# Nanobody design against a DUF5655 domain-containing protein

The target is a DUF5655 domain-containing protein from Paracoccaceae.

Target sequence: MKIADLRDEIVAAEAKAAFDVLVDGFAALAGFSVQAHEQGFLNSLRIRRGDDFCFAAIPNDEWVLAYIRRPELRRGQLTPESVMAAFPEARLNNKGEIILRIRDAATAARWLEMIRAVA

Starting nanobody, numbered sequentially along the chain: EVQLVESGGGLVQAGGSLRLSCAASGFNISGDQTTWYRQAPGKEREWVAAIASDGSPLYADSVKGRFTISRDNSKNTVYLQMNSLKPEDTAVYYCNVFRQLSGPRSVEYWGQGTQVTVSS

Backbone model:
């Protein structure tokens, strides 16, 4: 499956712009790879630091659900408290991952800047 | 029907204490993160404290050491104990639960808010 197919799942123009910012920003980081992944009826953007699956993004009609996954959290550079200080709507899910609904390109850019600072 | 009801707000002198409650009905509050937010007039809403599903507390820097979040699973209730209150703590306090259902599906529940006023 292609990244463009994931993008096409999004309806809102600002959420599509946010998705593009995430794809381009992660692809620009040295040592990172960005891939579309198909899993039955649930598709995702998967971001690896080397072999470690560190970030994800799941398209939705009106937002992109961004993830900081456990391999990234185990690096000790990002914590729930630090992320929630920058993004008050970020949450820990029941698997210990940090999630955020990103609705626009400006928020996506801030998300990437936070991640770039610890990349 | 899912419902979050805040209580315990009021008027208190600076240096005083209040205990806020967030009582949940229609779901088990321990399954997800519960977050207290506050909003003062003319300001953006800010997070204050949160308790994760595993019981781990999180605090904003402005309240750390003064506020304590806890959960009583038998009463399906989250508490915010606020000590050493300052006039700048004056705000409407909101309880929030974010539930991730599957993939991109999620729901948010908000209480109606409870007013906290700290006089000097």
């Amino acid at each position: 499956m292609k990244i463009a197919d994931l993008r096409d799942e999004i309806v809102a123009a600002e959420a599509k712009a946010a998705f593009d910012v995430l794809v381009d920003g992660f692809a620009a980081l040295a040592g990172f790879s960005v891939q579309a992944h198909e899993q039955g009826f649930l598709n995702s953007l998967r971001i690896r630091r080397g072999d470690d699956f560190c970030f994800a993004a799941i398209p939705n009609d009106e937002w992109v659900l961004a993830y900081i996954r456990r391999p990234e959290l185990r690096r000790g550079q990002l914590t729930p408290e630090s992320v929630m200080a920058a993004f008050p709507e970020a949450r820990l899910n029941n698997k210990g991952e940090i999630i955020l609904r990103i609705r626009d390109a400006a928020t996506a850019a801030r998300w990437l800047e936070m991640i770039r600072a610890v990349a | 029907e899912v419902q979050l009801v805040e209580s315990g707000g009021g008027l208190v002198q600076a240096g005083g204490s209040l205990r806020l409650s967030c009582a949940a009905s229609g779901f088990n509050i321990s399954g997800d993160q519960t977050t207290w937010y506050r909003q003062a007039p003319g300001k953006e809403r800010e997070w204050v404290a949160a308790i994760a599903s595993d019981g781990s507390p999180l605090y904003a820097d402005s309240v750390k050491g003064r506020f304590t979040i806890s959960r009583d699973n038998s009463k399906n209730t989250v508490y915010l104990q606020m000590n050493s209150l300052k006039p700048e703590d004056t705000a409407v306090y909101y309880c929030n639960v974010f539930r991730q259902l599957s993939g991109p599906r999620s729901v948010e529940y908000w209480g109606q808010g409870t007013q906290v006023t700290v006089s000097s």

All structures and outcomes here are computed predictions, and none has been measured experimentally.

Step 1. With Gly31Ser + Leu58Val, the binder is expected to bind less tightly than the starting design, which is the first reference. Binder Gly31, in CDR1, only grazes target Asn94, while Leu58, in CDR2, rests against Pro80 and Glu81 on a target helix. The variant cannot be placed reliably, so its contacts are unknown. The shorter valine may fall short of the helix, but the two effects cannot be separated.

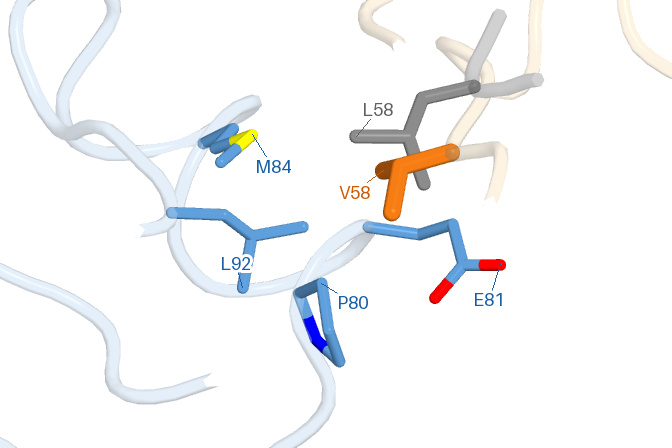
Leu58Val near target Pro80, Glu81, Met84 and Leu92, with the old side chain in gray, the new one in orange and target residues in blue. Each close-up shows one of several predicted models, with close polar atoms joined by dashes; the text follows the consensus of the predictions, so the two can differ.

Step 2. For the Leu58Trp + Phe98Met variant, the predicted strength of binding shrinks. In the reference, binder Phe98 in CDR3 lies against target Arg91, Ile99 and Arg101, where a flat ring suits both the aliphatic side chain and the arginines. Methionine gives up that ring, and tryptophan adds bulk beside target Pro80. Either could be responsible, and the variant's position on the target is uncertain.

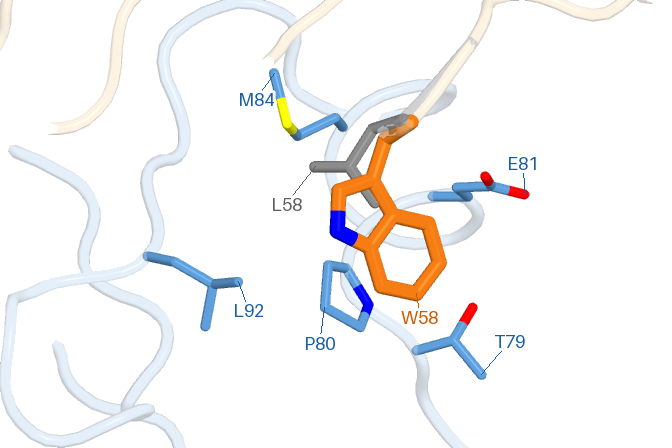
Leu58Trp, laid onto the earlier design's pose, with target Thr79, Pro80, Glu81, Met84 and Leu92.

Step 3. Introducing Ala50Leu + Ser106Thr into the binder decreases its predicted affinity. Binder Ala50, in CDR2, makes marginal contact with target Met84, and Ser106, in CDR3, hydrogen-bonds to target Arg101 through both backbone and side chain. Threonine retains a hydroxyl, whereas leucine is much larger than alanine. With no dependable model of this complex, the loss cannot be assigned to either.

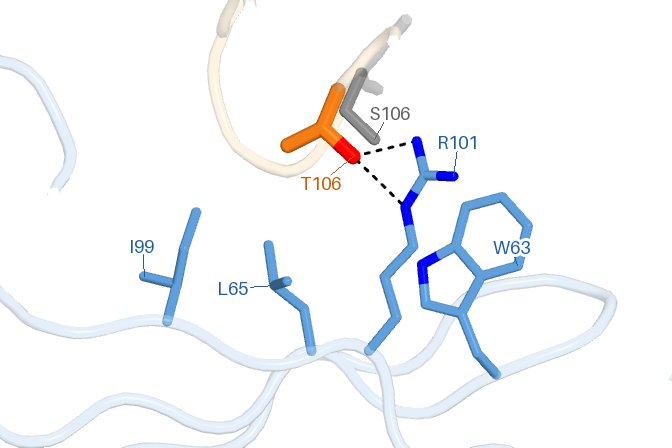
Ser106Thr with target Trp63, Leu65, Ile99 and Arg101.

Step 4. With Ala50Val alone, the binder is expected to bind less tightly, and no clear binding mode emerges. The slight contact between binder Ala50 and target Met84 might suggest a gap to fill, yet even this modest enlargement is unfavorable. The position probably has little spare room, which would also fit the leucine in step 3.

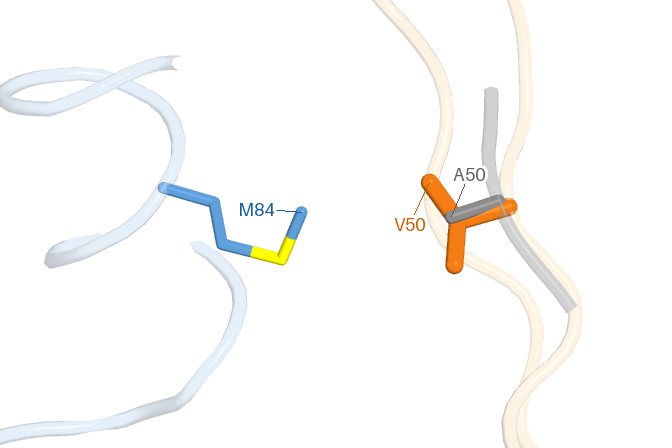
Ala50Val with target Met84.

Step 5. For the Leu58Lys + Gln100Asp variant, computed binding weakens. Binder Gln100, in CDR3, hydrogen-bonds to target Tyr67 and Asn93 and leans on Ile99, all in strands. Aspartate is shorter and would put a charge beside that isoleucine, while lysine puts another where binder Leu58 meets the helix. Both are plausible costs, but the variant is too poorly located to distinguish them.

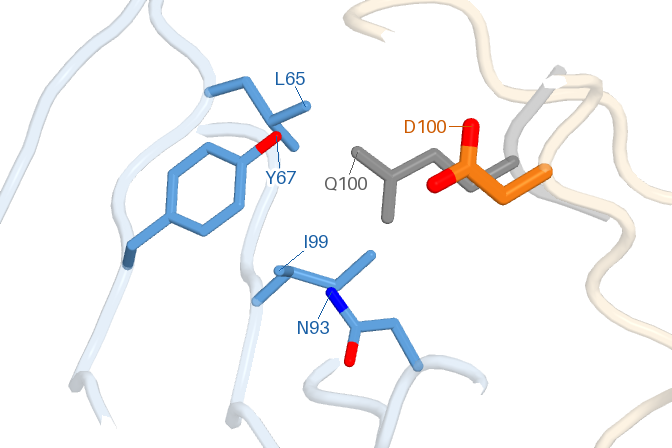
Gln100Asp, laid onto the earlier design's pose, with target Leu65, Tyr67, Asn93 and Ile99.

Step 6. Introducing Gly31Asn leaves the predicted affinity about the same, and the substitution is not kept. Like the glycine, binder Asn31 only brushes target Asn94. This position appears to lie at the rim of the interface, where a small polar side chain adds little and costs little. That hints, without proving it, that valine was the costlier change in step 1.

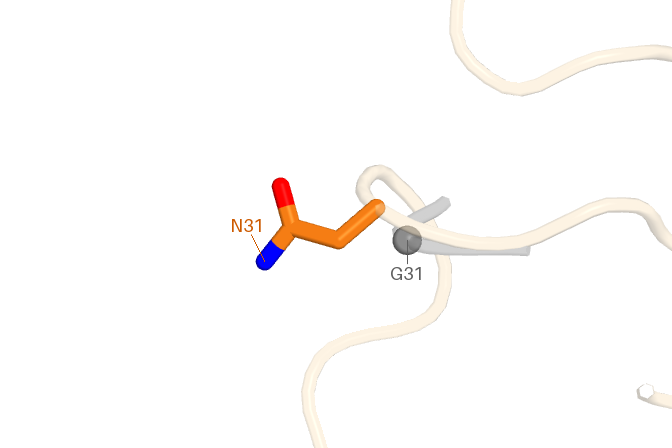
Gly31Asn, with no target residue close enough to be drawn.

Step 7. With Asn96Phe, the binder is expected to bind less tightly. Binder Asn96, in CDR3, hydrogen-bonds to target Arg91, which also engages binder Gln33, Tyr37, Phe98 and Glu108. Phenylalanine cannot supply that bond, and its ring may crowd an arginine that is already well surrounded. This remains an inference, since the variant settles into no trustworthy arrangement.

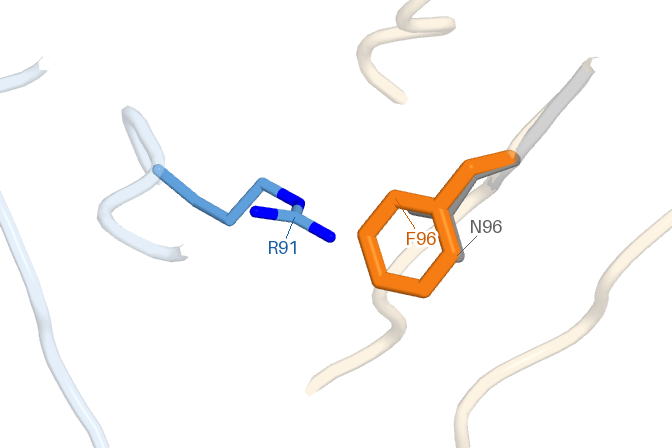
Asn96Phe, laid onto the earlier design's pose, with target Arg91.

Step 8. For the Gln100Met variant, predicted binding is weaker, and its placement is again doubtful. Methionine is similar in length to glutamine but lacks the amide that bonds to target Tyr67 and Asn93. It may surrender those bonds without gaining a useful fit in return, though that does not rule out other nonpolar shapes. The starting design is still the reference.

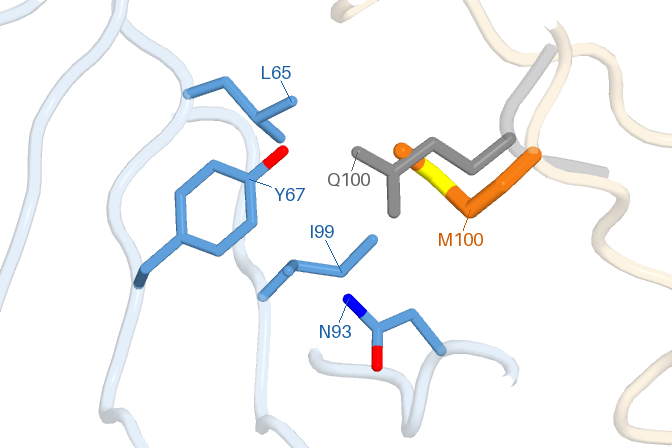
Gln100Met with target Leu65, Tyr67, Asn93 and Ile99.

Step 9. Introducing Ser106Phe increases the predicted affinity, and this variant becomes the reference. The serine's hydrogen bonds to target Arg101 disappear, and the new ring has no consistent target contact in this model. Elsewhere, binder Glu108 gains a salt bridge to Arg101, while binder Gln100 loses its bond to target Asn93. Removing the serine may free Arg101 to pair with the glutamate, but the contacts explain the gain only in part.

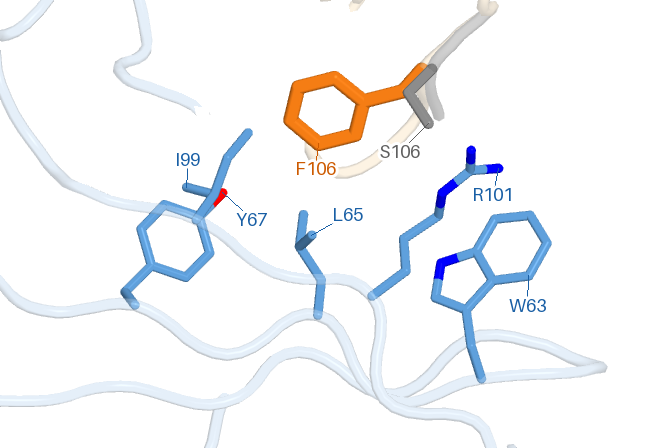
Ser106Phe with target Trp63, Leu65, Tyr67, Ile99 and Arg101.

Step 10. With Leu58Lys + Asn96Tyr, the binder is expected to bind far less tightly than the new reference. The substitutions replace the leucine against target Pro80 and Glu81 and the asparagine bonded to target Arg91, and the complex can no longer be modelled with assurance. Tyrosine may crowd Arg91, as proposed for phenylalanine, but its share of the loss is unknown.

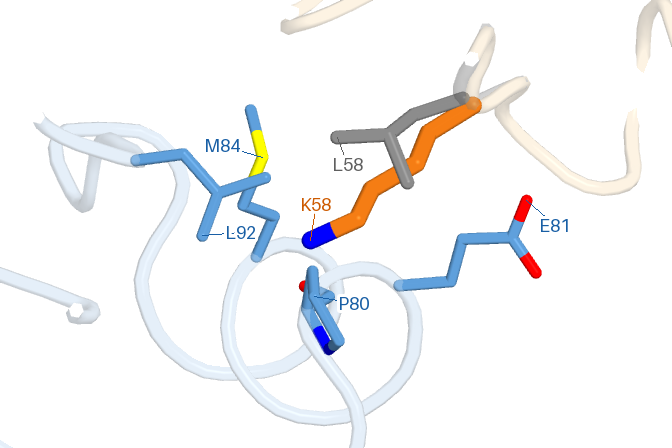
Leu58Lys, laid onto the earlier design's pose, with target Pro80, Glu81, Met84 and Leu92.

Step 11. For the Pro104Leu variant, the predicted strength of binding grows greatly, and it takes over as the reference. Binder Pro104, in CDR3, touches target Leu42 and Ile58. Leucine keeps both and also reaches Asn60, Trp63 and Leu65. Binder Gln100 regains its hydrogen bond to target Asn93 and sits closer against Asn93 and Ile99, while contacts from binder Ser53 to target Asn94 and binder Phe98 to target Arg101 are lost. Leucine probably covers this largely hydrophobic patch better, and removing proline's backbone constraint may help the loop settle.

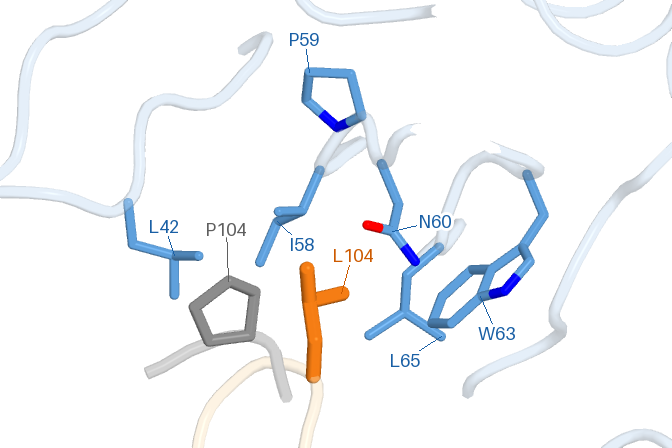
Pro104Leu with target Leu42, Ile58, Pro59, Asn60, Trp63 and Leu65.

Step 12. Introducing Phe106Arg sharply decreases the predicted affinity. In the current reference, with Leu104 present, binder Phe106 lies against target Trp63, Leu65 and Arg101. The arginine variant has no well-defined fit. A positive charge is likely a poor match for these hydrophobic neighbors and may be repelled by Arg101, so Phe106 stays.

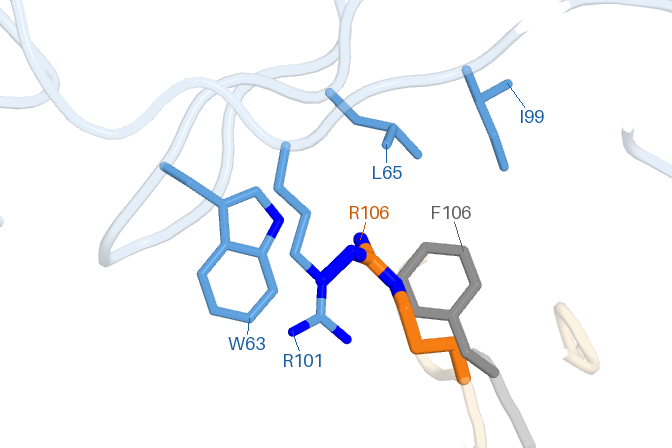
Phe106Arg with target Trp63, Leu65, Ile99 and Arg101.

Step 13. With Thr35Gly + Gln100Ile, the binder is expected to bind more tightly, and both substitutions are carried forward. Binder Thr35, in CDR1, only skims target Met84, and glycine makes no lasting contact. Ile100 stays against target Asn93 but lacks the glutamine's hydrogen bonds to Tyr67 and Asn93 and its contact with Ile99. Binder Phe106 now reaches that target isoleucine. Binder Trp47 loses its hydrogen bond to the target Met84 backbone, and Leu104 withdraws from target Asn60 and Trp63. These changes do not readily explain the improvement, and neither substitution can be credited alone.

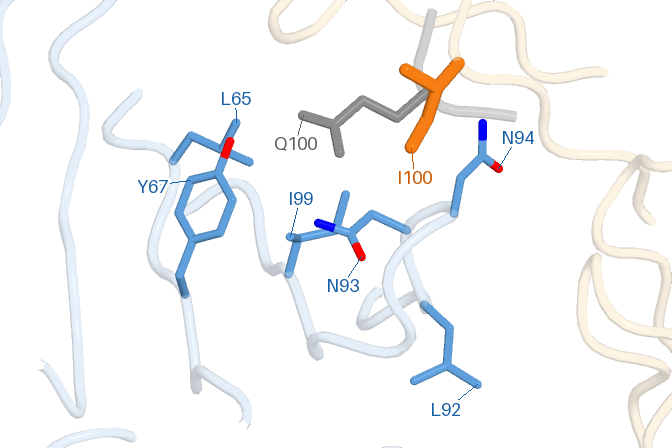
Gln100Ile with target Leu65, Tyr67, Leu92, Asn93, Asn94 and Ile99.

Step 14. For the Ala50Phe + Leu58Lys variant, computed binding falls steeply, leaving no credible model of the complex. Both CDR2 positions face the target helix, with Ala50 near Met84 and Leu58 on Pro80 and Glu81. A ring at position 50 would be expected to clash if space is as limited as step 4 suggests, but the lysine could equally account for the result.

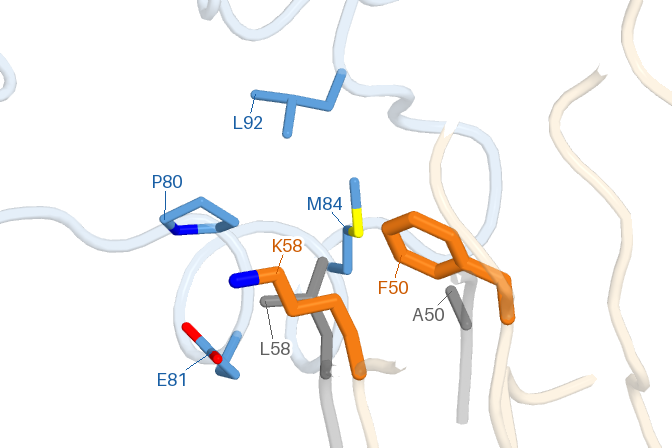
Ala50Phe + Leu58Lys with target Pro80, Glu81, Met84 and Leu92.

Step 15. Introducing Leu58Lys by itself greatly decreases the predicted affinity, and the binding mode becomes uncertain. Target Glu81 might seem a natural partner for a lysine, but it already forms a salt bridge with binder Lys64 in the framework. Leucine's compact, nonpolar contact with Pro80 and Glu81 appears more valuable than another positive charge. Lysine could therefore have driven the losses in steps 5, 10 and 14, which leaves its companion substitutions unjudged.

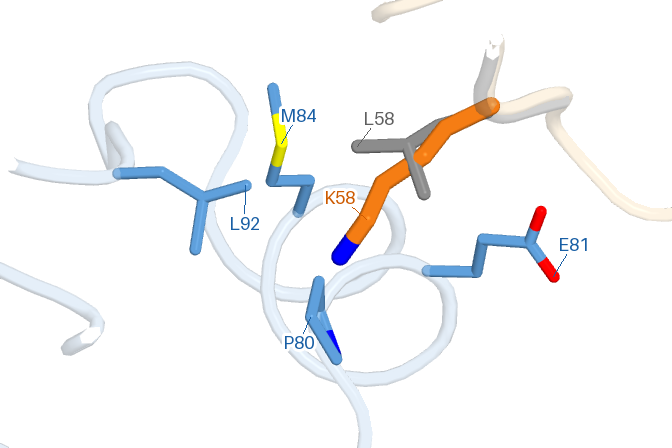
Leu58Lys, laid onto the earlier design's pose, with target Pro80, Glu81, Met84 and Leu92.

Step 16. With Phe106His, the binder is expected to bind less tightly, so phenylalanine is retained. Binder Phe106 spans target Leu65, Ile99 and Arg101, whereas histidine keeps only the Arg101 contact. The salt bridge from binder Glu108 to Arg101 is also lost, although binder Ile100 picks up target Asn94. The smaller, more polar ring seems less able to cover the aliphatic pair, suggesting that hydrophobicity matters here as well as a flat shape.

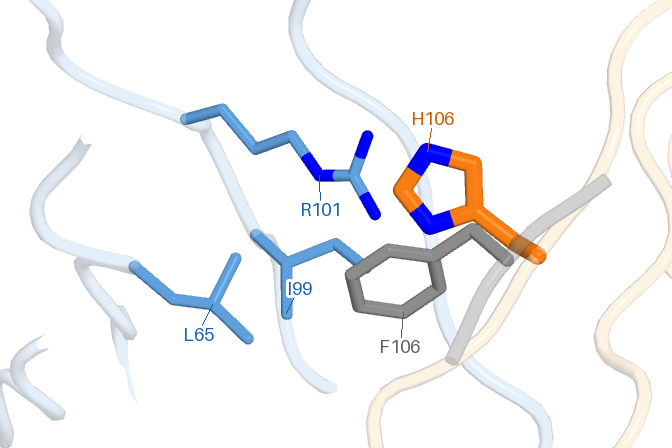
Phe106His with target Leu65, Ile99 and Arg101.

The best design overall is the reference from step 13, carrying Thr35Gly + Gln100Ile + Pro104Leu + Ser106Phe. Its interface is modelled with confidence, and it is predicted to bind far more tightly than the starting design.

Final sequence: EVQLVESGGGLVQAGGSLRLSCAASGFNISGDQTGWYRQAPGKEREWVAAIASDGSPLYADSVKGRFTISRDNSKNTVYLQMNSLKPEDTAVYYCNVFRILSGLRFVEYWGQGTQVTVSS

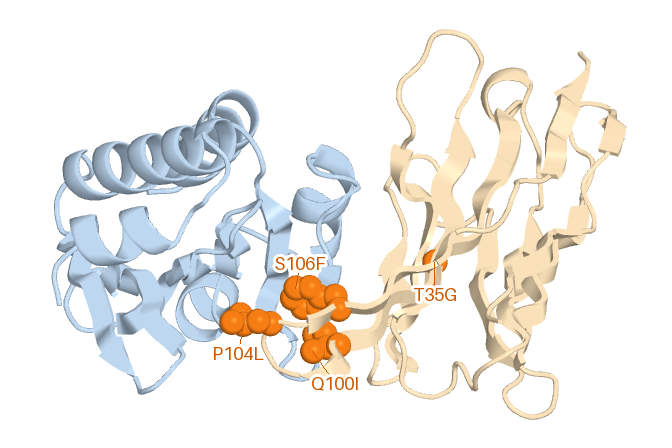
The whole final complex, with the target in pale blue, the binder in pale orange and the side chains that differ from the start as orange spheres.

The predictions favor hydrophobic side chains in CDR3, facing the target's strands. Leucine at binder position 104 gives the largest predicted gain and, in the final model, rests on target Ile58. Phenylalanine at 106 covers target Leu65, Ile99 and Arg101 and is preferred to serine, histidine and arginine. Isoleucine at 100, against target Asn93, is supported only together with Gly35, while methionine there is disfavored on the starting background.

The models also favor preserving the residues around target Arg91. Binder Tyr37 and Asn96 hydrogen-bond to it, Gln33 and Phe98 lie against it, and Glu108 forms salt bridges with both it and Arg101. Gln33 and Tyr37 additionally bond to the target backbone at Leu92 and Pro88, respectively. Of these positions, only 96 is tested alone, and it prefers the small polar asparagine to phenylalanine.

Along the target helix, the favored binder keeps Leu58 on Pro80 and Glu81, Trp47 across Glu81, Met84 and Ala85, and both Lys64 and the Tyr59 backbone paired with Glu81. Position 50 does best as a small alanine, and position 31 accepts asparagine without benefit. The predictions argue against added bulk at binder positions 50 and 96, and most strongly against a positive charge at 58 or 106.